The target was an HTH arsR-type domain-containing protein from Pyrobaculum, or possibly one domain of it.

Target sequence: MPRSKVVLEFVRGRGCVRVSDVAEAFGISRPSAARHLRKLRDAGFLRMYALGPVAYYCIGQFMESMAKHPLWGRFIEAVRRRADGRPLASIRLSKLLRAVGIEPVAVNLMTAAQLLRQMFSRCERRGKTQVCLK

Starting minibinder sequence: MTEEELDALLQLYNKAKEEYKKAKKEGKKFVTVSFKRGNVEITITLDTSYSLDENLNRFFKVLDKLGFFIF

Predicted structure:
Amino acid sequence: MPRSKVVLEFVRGRGCVRVSDVAEAFGISRPSAARHLRKLRDAGFLRMYALGPVAYYCIGQFMESMAKHPLWGRFIEAVRRRADGRPLASIRLSKLLRAVGIEPVAVNLMTAAQLLRQMFSRCERRGKTQVCLK
Amino acid sequence: MTEEELDALLQLYNKAKEEYKKAKKEGKKFVTVSFKRGNVEITITLDTSYSLDENLNRFFKVLDKLGFFIF
Repeated sequence: MPRSKVVLEFVRGRGCVRVSDVAEAFGISRPSAARHLRKLRDAGFLRMYALGPVAYYCIGQFMESMAKHPLWGRFIEAVRRRADGRPLASIRLSKLLRAVGIEPVAVNLMTAAQLLRQMFSRCERRGKTQVCLK
Repeated sequence: MTEEELDALLQLYNKAKEEYKKAKKEGKKFVTVSFKRGNVEITITLDTSYSLDENLNRFFKVLDKLGFFIF
């Protein structure tokens, strides 16, 4: 059983984690991993973000913390590069996820969609509604 | 994918989790879960001989091929 301090350092290195990430990394049950993460949240070291059925435990604010993640940070940067001066409407999420090393399984597709929802908003250009980086 | 479609998928995911657990406890092999969003009804059949994750991953692969995850 890892100490909660070791779990905290794991989260700090990744920015955000799911319960399953901790369970896999330390070879412990999901209930045990969840208890560690809840303890750290209750002590004020982590914040929990529910993205529908997916919960992330983060060192700070969600977008800032995900930007520090080794893979999700690369995903966010890849999206920003594609959206710089271009319409975003032609990006297939599974292709982009694979390009940055994220398996496009259900939870990761949902996470990617939630990240894009937070990165983009409607804007008005020439009287037409478009999708723009925030 | 629209925000309405994303919200429908999030709700379907939650409903599928609940119905899978119930079906597993009752010893049922299959359970069908559906959710309507506007003119679209999303339906999935869960096979309890596979994990919930395996069921959902297969379903999301189909959605991806149909273009639901193009932004």

All structures and outcomes described here were predicted by computation, and none was measured experimentally.

The first mutant of the starting binder, which served as the current lead, was D64Q/F69A. Asp64, in the second helix, had formed a salt bridge with target Arg92 and a hydrogen bond with Ser94. Phe69, in the C-terminal tail, had lain against target Leu93 and Leu109, pairing backbones with Leu93. The mutant came out far behind in the prediction, with no reliable binding mode. Losing the charge, the aromatic ring or both may have been responsible.

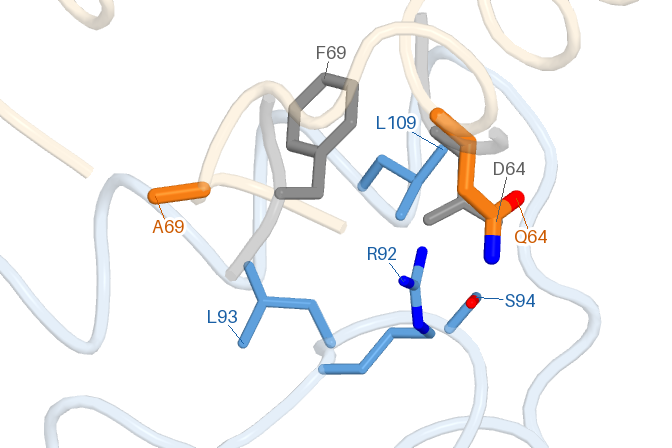
D64Q/F69A laid onto the earlier pose near target Arg92, Leu93, Ser94 and Leu109, with old side chains gray, new ones orange and target residues blue. In every panel, a dashed line is a polar contact in that particular model; a bond that most other predictions lack is treated as absent in the text.

F60E/I70W altered Phe60, which had rested on target Ala106, Leu109 and Met110 from the second helix, and Ile70, a tail residue touching target Ser90 and Arg92. The prediction put it far behind and gave no dependable placement. A carboxylate probably suited that nonpolar patch poorly, although the bulky tryptophan could also have contributed.

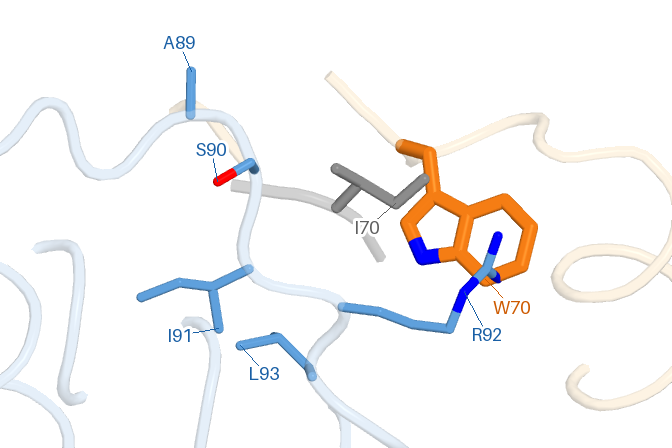
I70W overlaid on the earlier pose, beside target residues Ala89 to Leu93.

Y13K/D64R/F71Y changed Asp64 together with two aromatic residues. Tyr13, in the first helix, had contacted target Pro53 and Met110. The terminal Phe71 had packed against target Leu93, Ala113 and Leu116, with backbone hydrogen bonds to Ala89, Ser90 and Ile91. This mutant also fell far behind, its position left uncertain. Repulsion between the new arginine and target Arg92 was one of several possible causes.

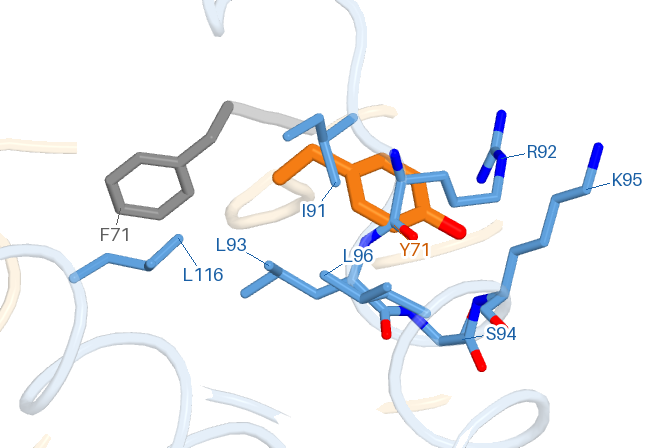
F71Y overlaid on the earlier pose, near target Ile91, Leu93, Leu96 and Leu116.

Y13E/F60H replaced two binder rings that had shared target Met110. It finished far behind in the prediction, and no trustworthy complex emerged. Both replacements were more polar, which plausibly disfavored burial against the methionine and its neighbors.

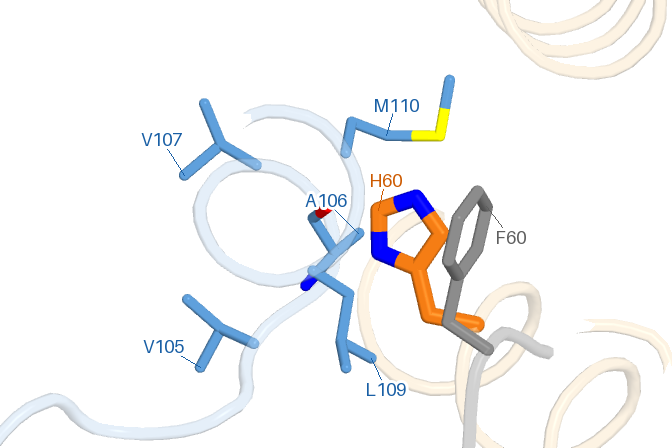
F60H overlaid on the earlier pose, facing target Ala106, Leu109 and Met110.

F69W/F71A enlarged one tail phenylalanine and truncated the other, both of which had touched target Leu93. The mutant came out far behind, without a well-defined placement. Tryptophan may have crowded its site, or alanine may have left the hydrophobic surface around target Leu116 uncovered.

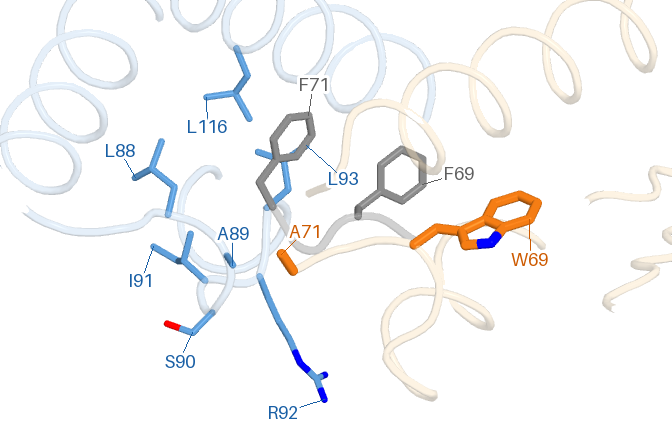
F69W/F71A with target Ile91, Arg92, Leu93 and Leu116.

In F60G/I70L, the binder gave up the ring over target Ala106, Leu109 and Met110 and reshaped the side chain beside target Ser90 and Arg92. The prediction placed it far behind and could not settle on a binding mode. Glycine's flexibility may have destabilized the second helix, but its effect was not separated from the leucine's.

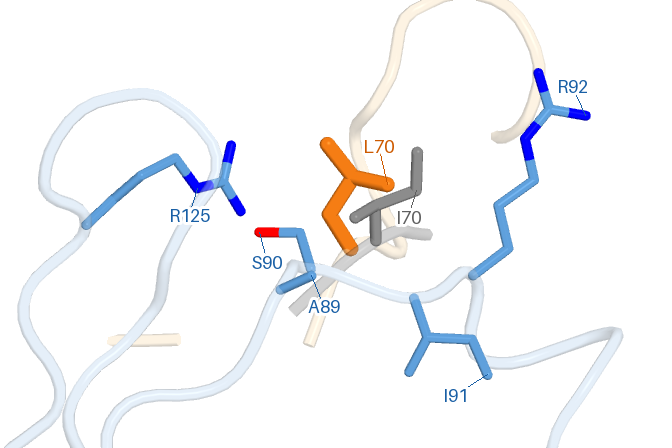
I70L beside target Ser90, Ile91, Arg92 and Arg125.

I70E, on its own, put an acid in place of the isoleucine next to target Ser90 and Arg92. It came out behind the current lead. Glu70 formed a salt bridge with target Arg92, while binder Asp64 lost its salt bridge and backbone hydrogen bond to that residue. The two acids appeared to compete for the same arginine.

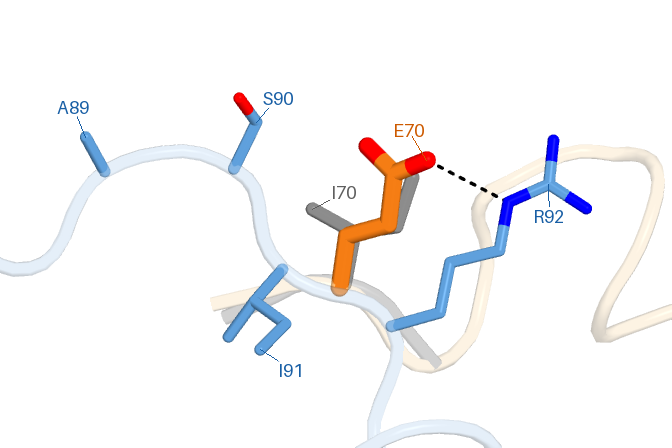
I70E alongside target residues Ala89 to Arg92.

F71I substituted a branched aliphatic side chain for the ring that had contacted target Leu93, Ala113 and Leu116. This mutant trailed in the prediction. Ile71 touched target Leu88, Ile91, Leu93 and Leu116, but its backbone bonded only to Ile91. Binder Met1 now reached target Ala113. Hydrophobicity alone seemed insufficient, with phenylalanine probably fitting the site better.

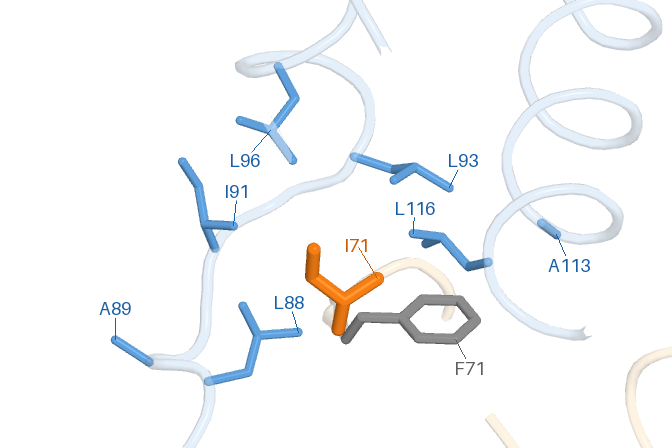
F71I among target Leu88, Ile91, Leu93, Ala113 and Leu116.

L9Y/L10F/F71L exchanged the terminal ring for leucine and introduced aromatics at two first-helix positions that had lain on target Met110. It came out behind. Tyr9 only grazed Met110, while Phe10 also reached target Leu51 and Gly52. Leu71 shifted toward target Val79, Arg82, Leu96 and Phe120, and binder Asp64 lost its backbone bond to target Arg92. A displaced tail may have outweighed the added packing.

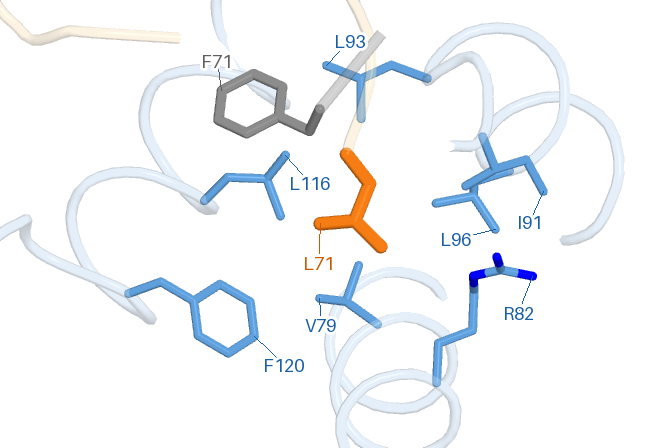
F71L with target Val79, Arg82, Ile91, Leu96, Leu116 and Phe120.

E3D/N14F involved two first-helix residues: Glu3 had leaned on target Arg117, and Asn14 had just brushed target Gly52 and Pro53. The mutant came out ahead in the prediction and became the current lead. Asp3 made little contact with Arg117, whereas Phe14 packed on Gly52 and Pro53. Nonpolar cover for that target loop was the likelier benefit, although neither mutation was tested alone.

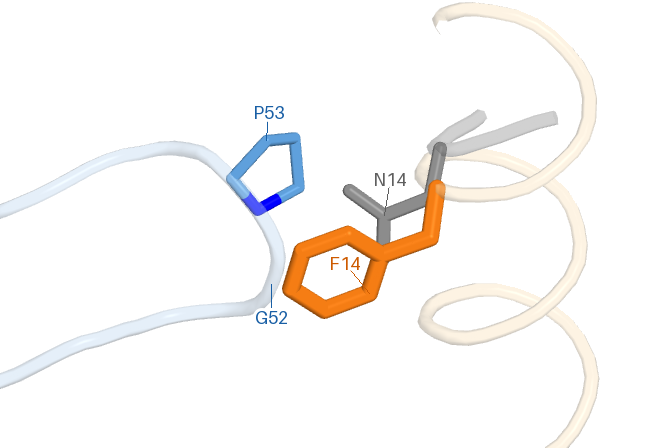
N14F next to target Gly52 and Pro53.

L6D/D64E/I70Q changed Leu6, which had fitted against target Ala113, Gln114 and Arg117 from the first helix, along with Asp64 and Ile70, both in contact with target Arg92. It landed far behind the current lead, with no credible placement. Burying an acid against Ala113 may have been costly, and the other mutations could have disturbed the arrangement around Arg92.

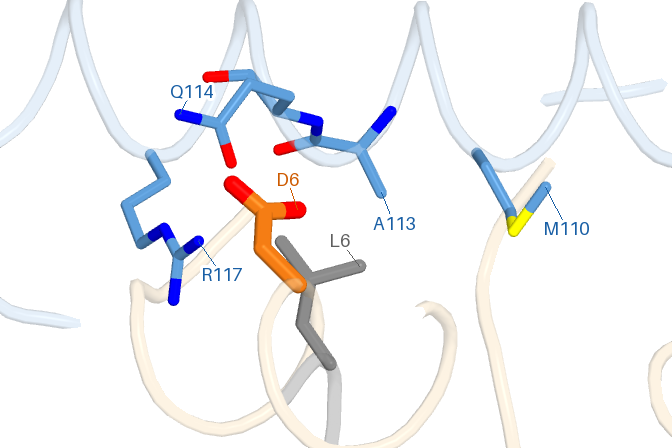
L6D overlaid on the earlier pose, facing target Met110, Ala113, Gln114 and Arg117.

L56M replaced a second-helix leucine that had only marginal contact with target Ala106. The prediction put it ahead, and it was carried forward. Met56 remained just as peripheral, so the contacts did not explain the gain.

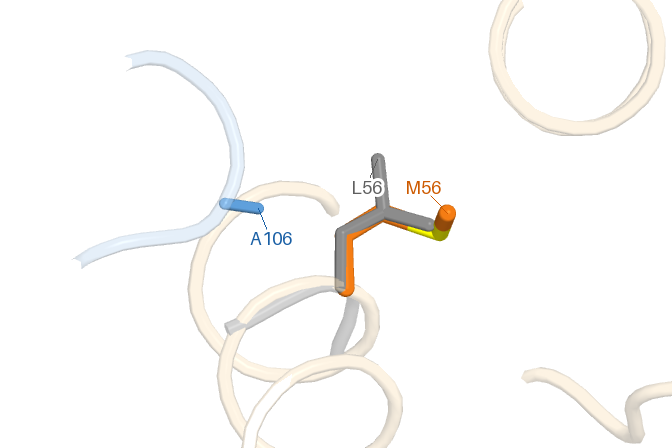
L56M near target Ala106.

L10K/I42L altered Leu10, by then touching target Gly52, Met110 and Gln114, and Ile42, a strand residue with no persistent target contact. This mutant came out ahead and took over as the current lead. Lys10 stayed on Gly52 and hydrogen-bonded to Gln114, despite approaching the positive Arg117. Binder Asp3 gained a salt bridge with that arginine, and Phe69 and Phe71 reached target Ala113 and Val79, respectively. The new bonds may have offset the loss of Asp64's salt bridge and backbone bond to target Arg92, though Leu42 could also have helped indirectly.

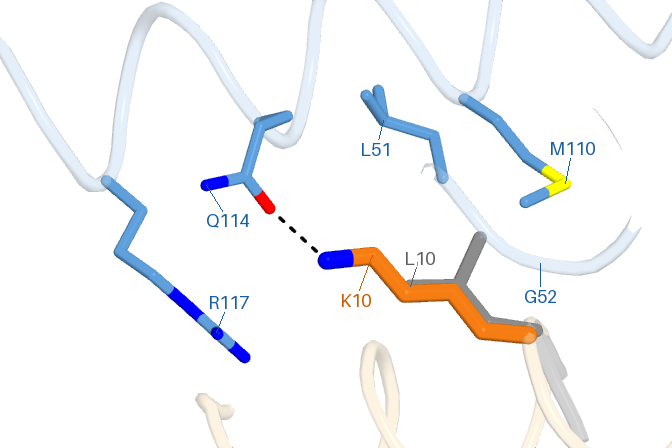
L10K with target Leu51, Gly52, Met110, Gln114 and Arg117.

F60Y added a hydroxyl to the ring lying on target Ala106, Leu109 and Met110. It fell behind in the prediction. Tyr60 kept the same partners, and binder Phe71 additionally touched target Leu96 and Cys132. The hydroxyl presumably found no favorable partner on this nonpolar patch.

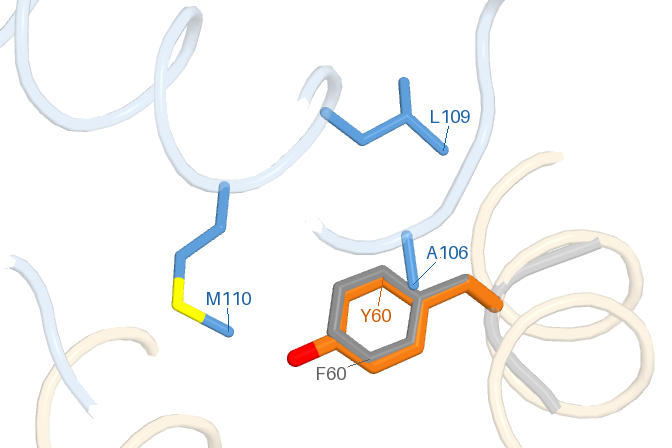
F60Y against target Ala106, Leu109 and Met110.

F60I placed an aliphatic side chain over the same target residues. The mutant came out far behind, and its binding mode was unresolved. Because isoleucine is also hydrophobic, the likely problem was its branching close to the backbone, which can strain a helix or obstruct close approach.

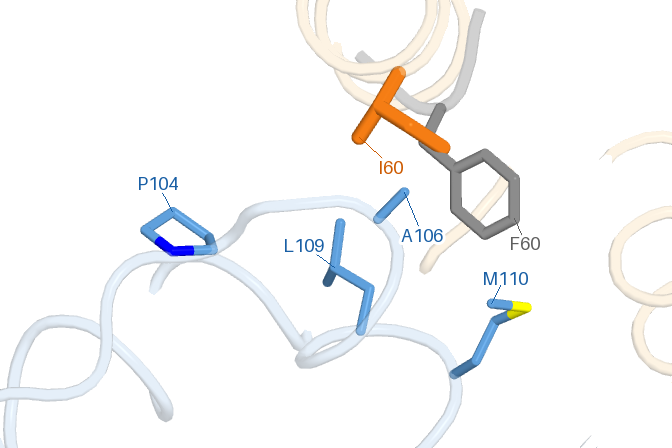
F60I near target Pro104, Ala106, Leu109 and Met110.

F14L/K17I/F60A removed that ring and changed two first-helix residues: Phe14 had packed on target Pro53, which Lys17 had scarcely reached. It came out ahead in the prediction and became the current lead. Leu14 covered target Gly52 and Pro53, Ile17 packed on Pro53, and Ala60 touched only Ala106. Binder Tyr13 gained a hydrogen bond to the target Ala106 backbone, Met1 met target Ala113, and Asp64 recovered its backbone bond to target Arg92. Near target Arg117, binder Asp3 lost a backbone bond and Asp7 a salt bridge, while Lys10 no longer approached the like charge. Small, helix-favoring alanine may have let the binder settle differently, but the credit could not be divided among the mutations.

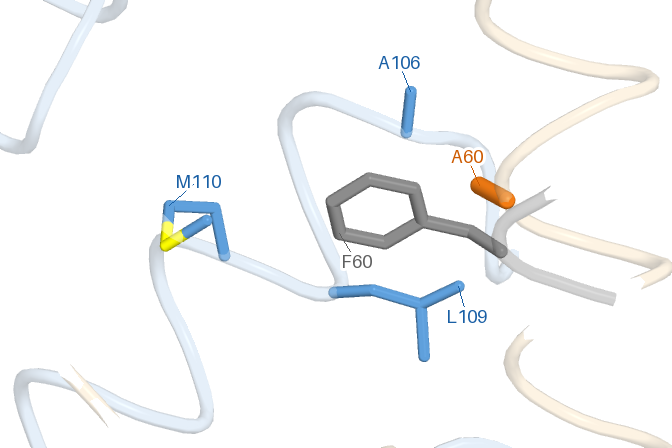
F60A facing target Ala106, Leu109 and Met110.

L6N/K10F/A60F changed Leu6, on target Ala113, Gln114 and Arg117; Lys10, on target Leu51, Gly52 and Met110 and bonded to Gln114; and Ala60, on target Ala106. The prediction left it behind the current lead. Asn6 touched only Arg117, Phe10 kept the packing without the hydrogen bond, and Phe60 regained Leu109 and Met110. Binder Tyr13 lost target Ala106 and Met1 lost Ala113. These first-helix losses apparently outweighed the restored ring, a recovered salt bridge from binder Asp7 to target Arg117, and extra packing by Phe71.

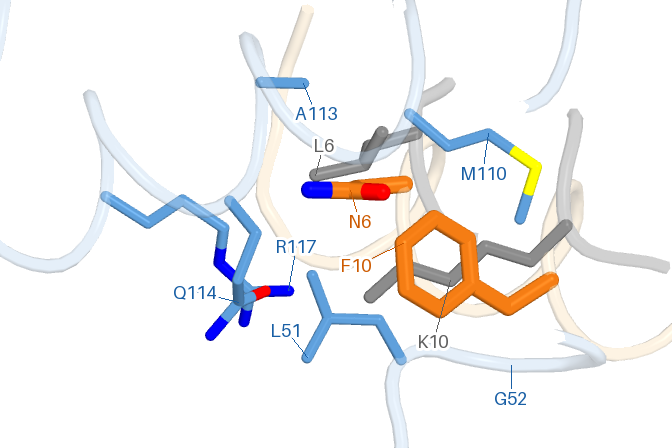
L6N/K10F with target Leu51, Gly52, Met110, Ala113, Gln114 and Arg117.

The best design overall was the F14L/K17I/F60A mutant, which carried E3D/L10K/N14L/K17I/I42L/L56M/F60A relative to the start. It came out far ahead of the starting binder, with a confidently predicted interface.

Final sequence: MTDEELDALKQLYLKAIEEYKKAKKEGKKFVTVSFKRGNVELTITLDTSYSLDENMNRFAKVLDKLGFFIF

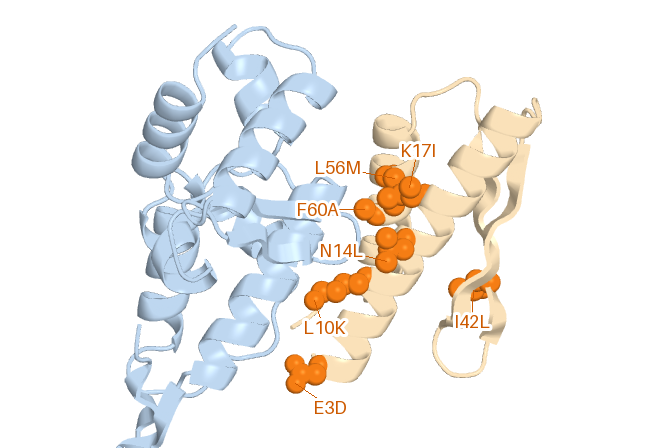
The final complex, with the target pale blue, the binder pale orange and side chains that differ from the start shown as orange spheres.

The predictions favored a binder whose tail paired backbones with target Ile91 and Leu93, with Phe69 on Leu93 and Leu109 and Phe71 on Leu93, Leu116 and Phe120. An aliphatic replacement at binder position 71 fell behind. Around target Arg92, they favored Asp64 and Ile70, without a competing acid at position 70. Asp64 was never mutated alone, however, and its salt bridge was absent from one improved mutant.

Along the first helix, the favored binder residues were Asp3 by target Arg117, nonpolar Leu6 on Ala113, hydrogen-bonding Lys10 at Gln114, Tyr13 spanning Pro53, Ala106 and Met110, and hydrophobic residues at positions 14 and 17 over the Gly52–Pro53 loop. Most of this evidence came from combined mutations. In the second helix, Asn57 bonded to the target Ala106 backbone but was never varied, and Met56 was preferred for unclear reasons. Binder position 60 accepted phenylalanine or, alongside Leu14 and Ile17, alanine. The predictions argued against tyrosine or isoleucine there and, less directly, against glycine, histidine or glutamate, as well as against polar residues at position 6 and charged ones at position 13.